Reshaping an antibody Fv against a DUF3126 protein

An arginine, the first of three in a row, projects from a loop of our target, a bacterial DUF3126 domain-containing protein, into a cluster of acidic residues on the starting antibody. All structures and shifts in binding here come from computation, not experiment.

Target: MDKQEIAKLQDYLRRKFGNTTIKLTPNPRRREMIEVNLGDEQIGTLYKDVEDGETSYTVTISILDIDLEE

Starting Fv: VH: QVQLVQSGAEVKKPGSSVKVSCKASGGTFSSYDIHWVRQAPGQGLEWMGGINPETGLADYNQRFKGRVTITADESTSTAYMELSSLRSEDTAVYYCAREKNFNHIPLYFDYWGQGTLVTVSS VL: DIVMTQTPLSLSVTPGQPASISCRSSQSLKPLSGAARLHWYLQKPGQSPQLLIYFASRRASGVPDRFSGSGSGTDFTLKISRVEAEDVGVYYCMQLLSSTATFGQGTKLEIK

Here is the predicted structure of the unmutated complex.
């Protein structure tokens, strides 16, 4: 996934969630995985899916039980 | 039981290379990143780099300036760290450690190898 | 890169007395709505490091309750309510906010 595509996705997510601290960063040890960050904290992953010539993107936000306790 | 077993101690001359192995057992090797951490005598822990065994991709601490190569072999459940152009200050104990994660979100290092002493002397 | 700073670097404690070790990070390790990504390791003499406290305050399996961790943001503390002979070793804080790890310099705990 090139830099322009990542920038478009980042802009989309920032608009959709109203949060300018959302940052998308390629994972250094898994190229197809984009880290979804709030600031410098990774909160999830983004993958590009291509099926039958159609492109979509899946964002997974992982919630640790310990994070619910504050 | 998850276990990380490292190769034995090595004595090396300056300018040569060393390759340390880290064999994992008792778990799913490809699901966990493997990190390398070194400790010079009387000094603290220094992160060297890590690898995703599934992809074979590694990243490194810039302090080693391309002298470190980290690889993994899924068929033997073994990670390797190779340090080239050895200097006397590379004398250290070298540890491998497994990174626990949750859906690729890093947590902490849950298991460590026993350490491998590498001595660099002329 | 995130710099981790421990104080003190060395600590000599009479058995049965408390101990306190500080760790400071150069940037926040706390997510906006979650637990800090700060962990404590103990390296006993001649051994590999072992996990002691994770996410600043959670004890790892088998760790006695005399060990406790606290803090958030950039300032973290490890406390031992009553030091025992088996607690001798070097204590390290470690951050793992993303893909790279950074350790503090270590705090050597000795029995006096």
């Amino acid at each position: 996934m090139d830099k322009q595509e990542i920038a478009k996705l980042q802009d989309y997510l920032r608009r959709k969630f109203g949060n300018t601290t959302i940052k998308l960063t390629p994972n250094p040890r898994r190229r197809e995985m984009i880290e979804v960050n709030l600031g410098d904290e990774q909160i999830g992953t983004l993958y590009k899916d291509v099926e039958d010539g159609e492109t979509s993107y899946t964002v997974t936000i992982s919630i640790l039980d310990i994070d619910l306790e504050e | 039981q998850v276990q990380l077993v490292q190769s034995g101690a090595e004595v090396k001359k300056p300018g040569s290379s060393v390759k340390v192995s880290c064999k994992a057992s008792g778990g799913t090797f490809s699901s966990y990143d493997i990190h390398w951490v070194r400790q010079a005598p009387g000094q603290g822990l220094e992160w060297m780099g890590g690898i995703n065994p599934e992809t074979g991709l590694a990243d490194y601490n810039q302090r080693f300036k391309g002298r470190v190569t980290i690889t993994a072999d899924e068929s033997t459940s073994t990670a390797y760290m190779e340090l080239s152009s050895l200097r006397s200050e590379d004398t250290a104990v070298y540890y491998c450690a497994r990174e626990k994660n949750f859906n690729h979100i890093p947590l902490y290092f849950d298991y460590w190898g026993q350490g491998t002493l590498v001595t660099v002397s002329s | 890169d995130i710099v981790m700073t421990q104080t003190p670097l060395s600590l000599s404690v009479t058995p049965g007395q408390p101990a306190s070790i500080s760790c400071r990070s150069s940037q926040s390790l706390k997510p906006l709505s979650g637990a800090a990504r700060l962990h404590w390791y103990l390296q006993k003499p001649g051994q590999s490091p072992q996990l002691l406290i994770y996410f600043a305050s959670r004890r790892a399996s088998g760790v006695p309750d005399r060990f406790s961790g606290s803090g958030s943001g950039t300032d973290f503390t490890l406390k031992i309510s009553r030091v025992e002979a088996e607690d001798v070793g070097v204590y390290y804080c470690m951050q793992l906010l993303s893909s790279t790890a950074t350790f503090g310099q270590g705090t050597k705990l000795e029995i006096k």

That arginine is Arg29. Target residues carry no prefix, while H: and L: mark the binder's heavy and light chains, each numbered sequentially. Every variant is built on, and compared with, the best design so far.

1. Problem: H:Ala58 grazes Pro28 and Arg29, while L:Arg58 touches Ile66 and pairs with Glu69. What does H:A58D/L:R58F do? Solution: It gives a poorer predicted binder, with no reliable pose to show which change is responsible.

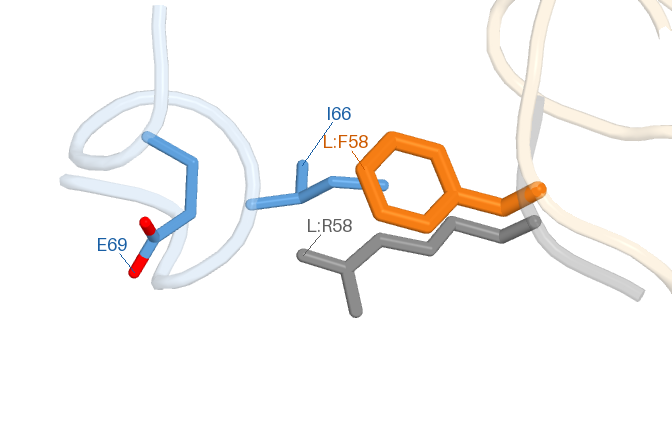
L:R58F beside Ile66 and Glu69, with the old side chain gray, the new orange and target residues blue. The close-ups each come from a single predicted structure, whose polar contacts are dashed; a bond that most other predictions lack is treated as absent in the text.

2. Problem: H:Phe102, in CDR-H3, rests on Ser62 and Leu64. How does H:F102L fare? Solution: Predicted binding is about level, so the starting design stays. Leucine retains Leu64, suggesting that the ring is dispensable.

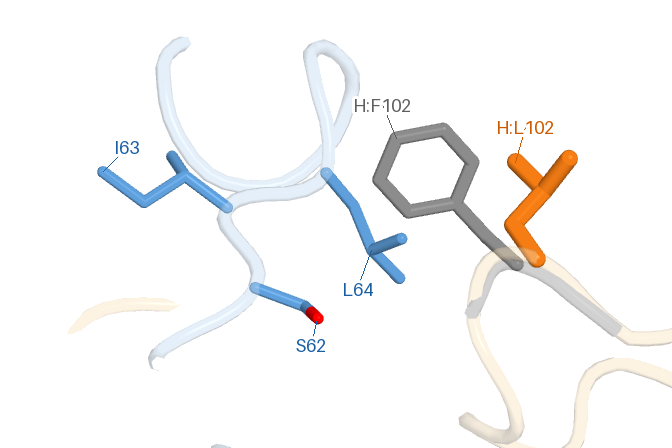
H:F102L beside Ser62, Ile63 and Leu64.

3. Problem: H:Leu57, in CDR-H2, lies against Arg29 and Arg31. What follows from H:L57D? Solution: This is a better predicted binder, and the change is kept. Aspartate touches both arginines and forms a salt bridge with Arg31, while H:Asn52 gains a hydrogen bond to the Arg29 backbone. Negative charge probably suits this basic loop better than hydrocarbon does.

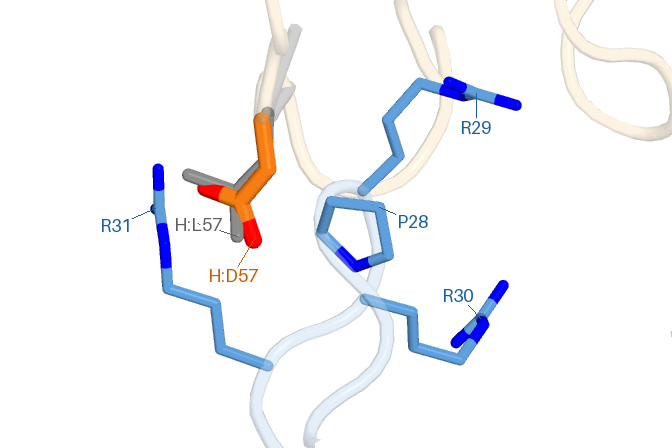
H:L57D beside Arg29, Arg30 and Arg31.

4. Problem: L:Leu97, in CDR-L3, contacts Asp40 and Glu41. Does L:L97I matter? Solution: The variant is a comparable predicted binder and is set aside. Isoleucine reaches the same residues despite its different branching.

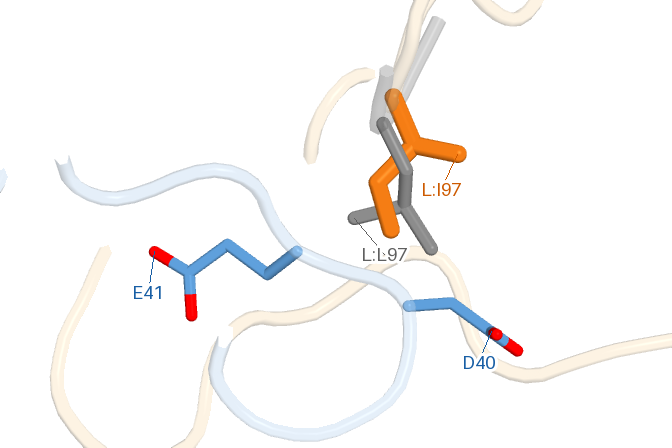
L:L97I beside Asp40 and Glu41.

5. Problem: H:Asp33 and H:Asp57 form salt bridges with Arg29 and Arg31, respectively. What about H:D33W/H:D57K? Solution: A poorer predicted binder results, without a dependable pose. Removing both acids while adding bulk and positive charge probably mismatches the arginine loop, though neither change is tested alone.

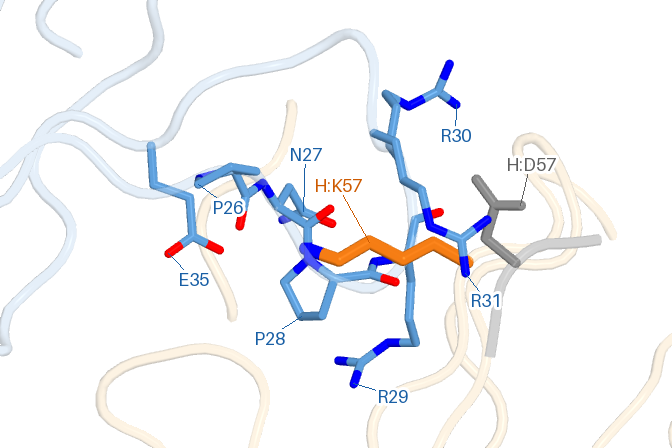
H:D57K, overlaid on the earlier design's pose, near Arg29 and Arg31.

6. Problem: H:Ile105 sits against Gln42, Ile43 and Ser62 on the target's strands, and L:Ser33 skims Asp67 and Glu70. Where does H:I105M/L:S33Y land? Solution: It is a similar predicted binder and is not kept. Methionine holds Gln42 and Ser62, perhaps through its flexibility, while tyrosine only brushes Asp67.

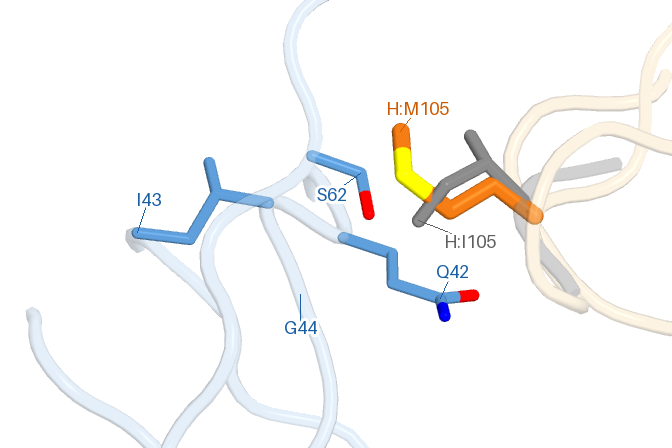
H:I105M beside Gln42, Ile43 and Ser62.

7. Problem: H:Ala58 borders the arginine loop, and L:Leu97 meets Asp40 and Glu41. What comes of H:A58V/L:L97Q? Solution: Predicted binding hardly moves, and neither change stays. Valine remains peripheral, while glutamine touches Asp40 and makes a backbone-to-backbone hydrogen bond with Gln42. Loss of the H:Asp57 salt bridge may offset that gain.

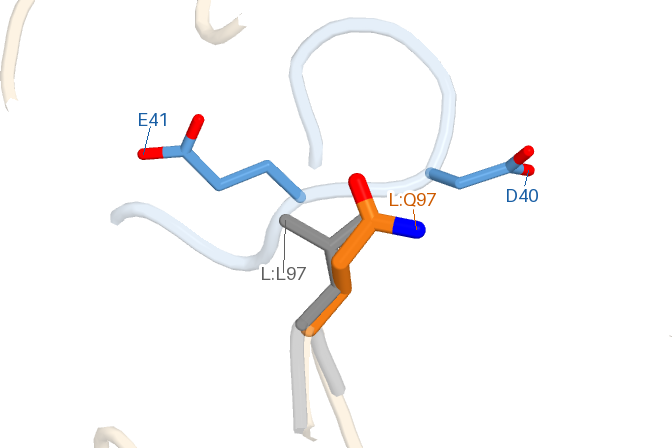
L:L97Q beside Asp40 and Glu41.

8. Problem: H:His35 just reaches Arg29, while H:Asp59 pairs with it and touches Pro28. How does H:H35Y/H:D59F compare? Solution: It is a far poorer predicted binder and cannot be placed confidently. The aromatic pair removes a countercharge and may crowd Arg29.

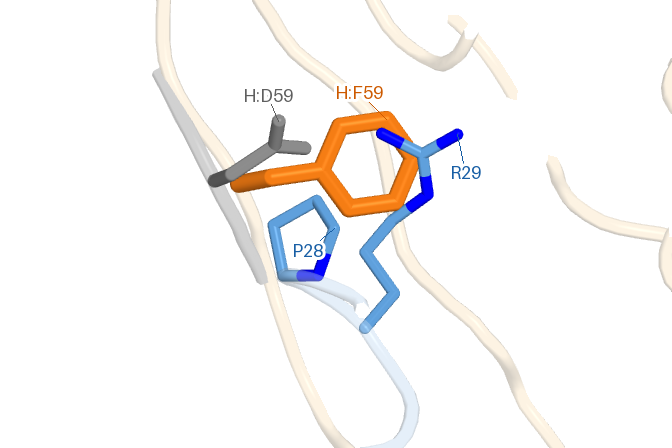
H:D59F, overlaid on the earlier design's pose, near Pro28 and Arg29.

9. Problem: H:Gly50 grazes Arg29, and L:Ser33 lightly touches Asp67 and Glu70. What happens with H:G50Y/L:S33N? Solution: We get a far poorer predicted binder with no trustworthy pose. Tyrosine in place of glycine plausibly blocks the space for Arg29, but the light-chain change cannot be excluded.

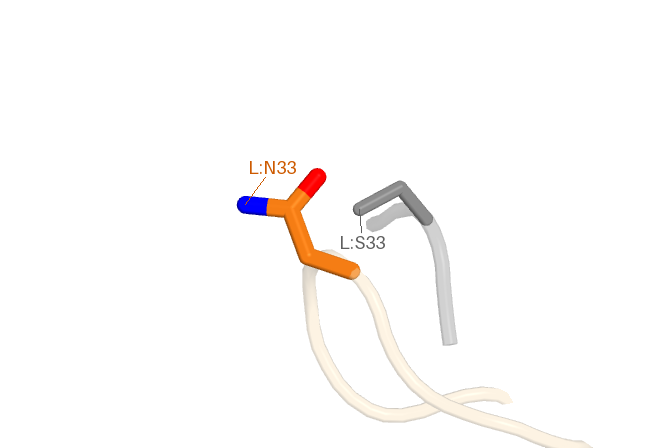
L:S33N, overlaid on the earlier design's pose, with no target residue close enough to draw.

10. Problem: In the best design so far, L:Arg58 leans on Ile66 in the target's helix. What does L:R58Q bring? Solution: An equivalent predicted binder, so arginine stays. Glutamine also contacts Ile66, suggesting that positive charge is not essential here.

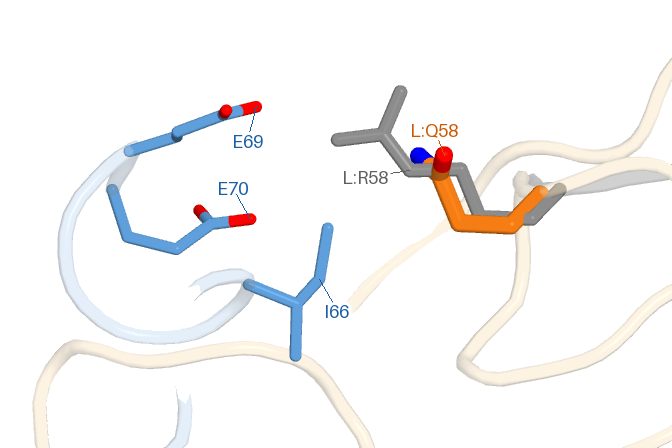
L:R58Q beside Ile66, Glu69 and Glu70.

11. Problem: H:Ile105 covers Gln42, Ile43 and Ser62. Does moving its branch, through H:I105L, make a difference? Solution: Predicted binding is much the same, and isoleucine remains. Leucine preserves those contacts and adds Leu64, so either isomer seems to fit.

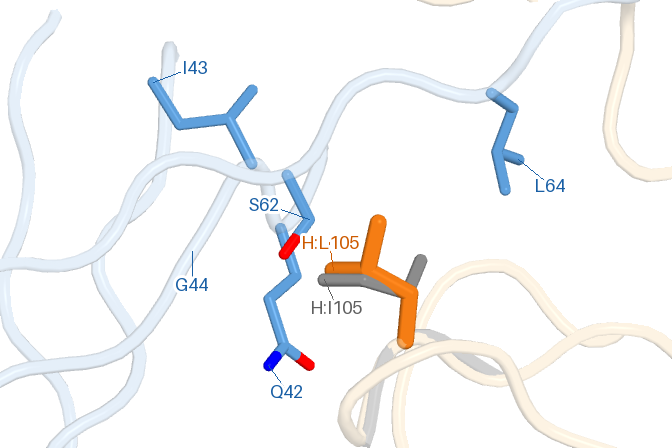
H:I105L beside Gln42, Ile43, Ser62 and Leu64.

12. Problem: H:Asn52 touches Arg29 and hydrogen-bonds to its backbone, while L:Thr100 has no lasting target contact. What of H:N52Q/L:T100S? Solution: The pair makes a better predicted binder and is carried forward. Glutamine gives up that bond but spans Arg29 and Arg30, and serine stays unengaged. Elsewhere, H:His104 gains a hydrogen bond to Arg30, and L:Arg37 loses its salt bridge with Glu41. Fuller engagement of Arg30 may explain the gain, though neither change is isolated.

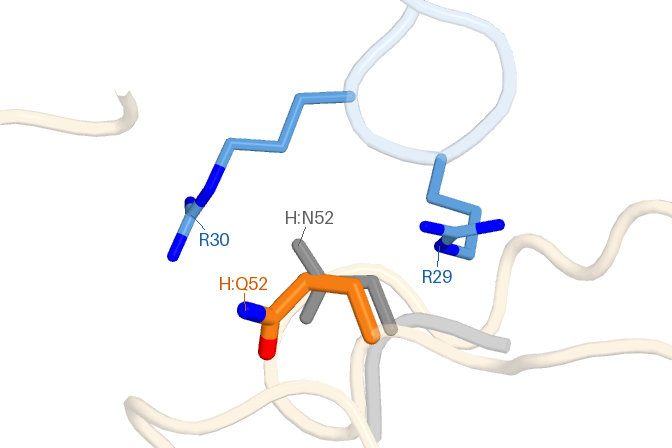
H:N52Q beside Arg29 and Arg30.

13. Problem: H:Gln52 now lies along Arg29 and Arg30, and L:Ser33 still skims Asp67 and Glu70. How does H:Q52D/L:S33K perform? Solution: It is a poorer predicted binder. Aspartate forms a salt bridge with Arg30, lysine scarcely reaches Asp67, and H:His104 leaves Thr45. The charges look complementary, and the contacts do not readily explain the decline.

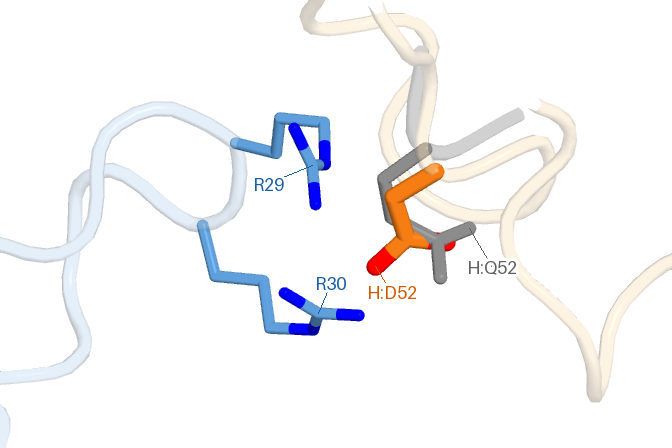
H:Q52D beside Arg29 and Arg30.

14. Problem: H:His104 hydrogen-bonds to Arg30 and touches Met33 and Thr45, while L:Pro31 meets Glu41. What does H:H104F/L:P31Y yield? Solution: A better predicted binder emerges, and both changes stay. Phenylalanine keeps those neighbours, trading the Arg30 hydrogen bond for one from its backbone to Gln42. Tyrosine spreads across Thr21, Leu38 and Glu41, hydrogen-bonding to Thr21 and, through its backbone, to Glu41. The wider footprint probably helps, although the credit cannot be divided.

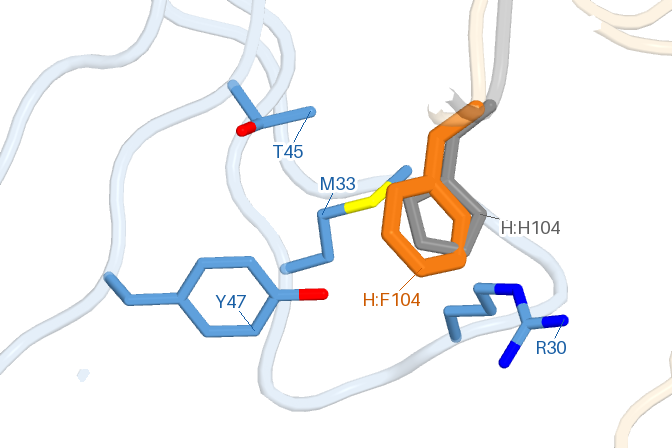
H:H104F beside Arg30, Met33, Thr45 and Tyr47.

15. Problem: H:Gln52 contacts Arg29 and Arg30, and H:Ile105 covers Gln42, Ile43, Gly44 and Ser62. What about H:Q52S/H:I105L? Solution: This is an evenly matched predicted binder and is not adopted. Serine keeps both arginines and hydrogen-bonds to Arg30, while leucine exchanges Gly44 for Leu64, apparently fair trades.

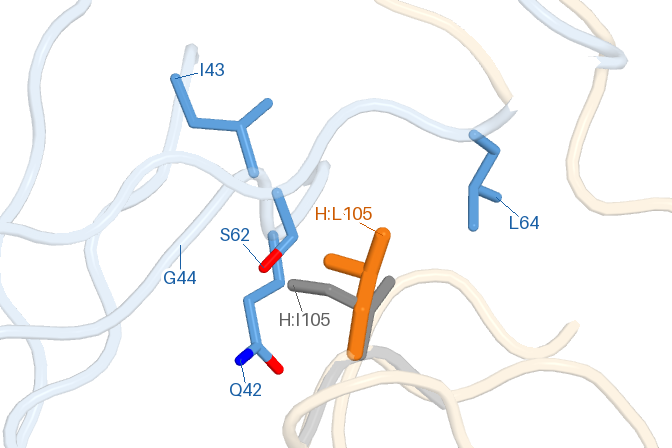
H:I105L beside Gln42, Gly44 and Leu64.

16. Problem: With H:Ile105 still on Gln42, Ile43, Gly44 and Ser62, what does H:I105Y do? Solution: The variant is a far poorer predicted binder. Tyrosine loses that whole patch and touches only Leu64. Since leucine and methionine are tolerated, the rigid ring probably fits badly against these strands.

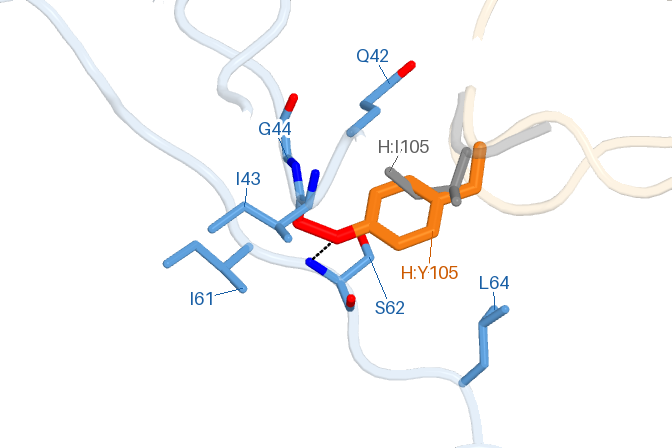
H:I105Y beside Gln42, Gly44, Ser62 and Leu64.

17. Problem: L:Ala35 touches Ile66 and hydrogen-bonds through its backbone to Asp67, while L:Leu97 meets Asp40 and Glu41. Where does L:A35R/L:L97N lead? Solution: To a similar predicted binder, which is set aside. Arginine retains Ile66, pairs with Asp67 and hydrogen-bonds to the Gln42 backbone. Asparagine disengages and CDR-H3 loses some packing, perhaps cancelling those gains.

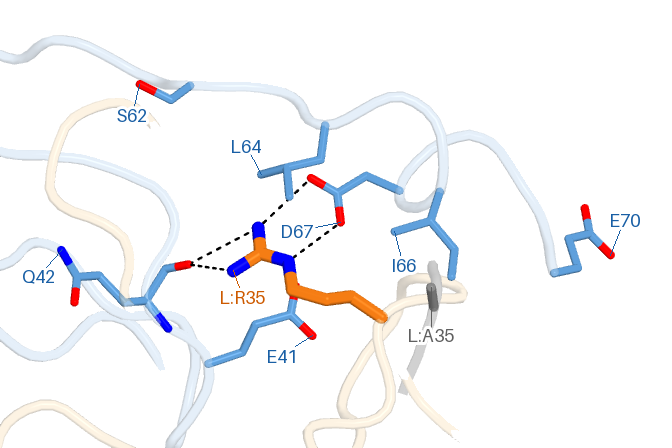
L:A35R beside Gln42, Ile66 and Asp67.

18. Problem: H:Phe104 rests on Arg30, Met33 and Thr45, and L:Tyr31 on Thr21, Leu38 and Glu41. How does H:F104Y/L:Y31L fare? Solution: It is a poorer predicted binder. H:Tyr104 preserves the phenylalanine's contacts, whereas L:Leu31 touches only Glu41, without hydrogen bonds. That points to the lost light-chain tyrosine as the likelier cause.

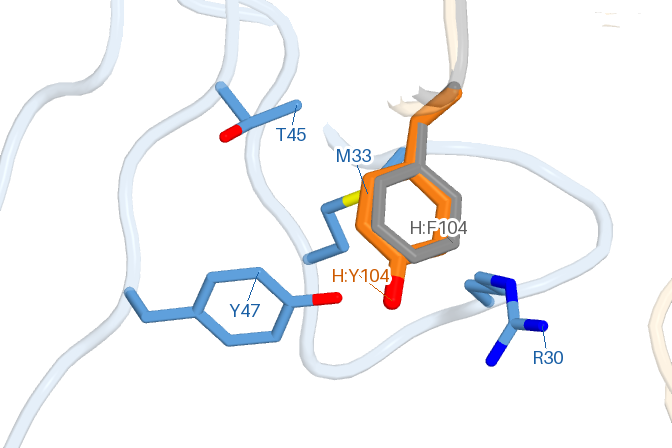
H:F104Y beside Arg30, Met33, Thr45 and Tyr47.

The best design overall is variant 14, carrying H:N52Q/H:L57D/H:H104F/L:P31Y/L:T100S. It is a far better predicted binder than the start, and its interface is modelled with moderate confidence.

Final Fv: VH: QVQLVQSGAEVKKPGSSVKVSCKASGGTFSSYDIHWVRQAPGQGLEWMGGIQPETGDADYNQRFKGRVTITADESTSTAYMELSSLRSEDTAVYYCAREKNFNFIPLYFDYWGQGTLVTVSS VL: DIVMTQTPLSLSVTPGQPASISCRSSQSLKYLSGAARLHWYLQKPGQSPQLLIYFASRRASGVPDRFSGSGSGTDFTLKISRVEAEDVGVYYCMQLLSSSATFGQGTKLEIK

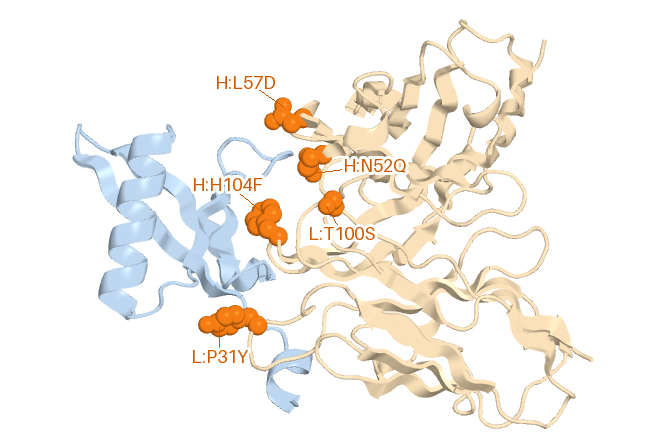
The final complex, with the target pale blue, the binder pale orange and side chains differing from the start as orange spheres.

So what does this target want? The predictions favor acids around its arginine loop: H:Asp33, H:Asp59 and H:Glu99 for Arg29, H:Glu54 for Arg30, and H:Asp57 for Arg31, with a neutral polar residue such as H:Gln52 alongside. On the strands they favor an aliphatic side chain like H:Ile105, together with the aromatic pair H:Phe104 and L:Tyr31. Hydrophobic residues cover Leu64 and Ile66, and L:Arg37 answers Glu41 and Asp67.

The predictions argue against an aromatic ring replacing H:Ile105 and, on the evidence of paired changes, against stripping acids from around the arginine loop or adding bulk beside Arg29. An extra salt bridge does not guarantee a better predicted binder.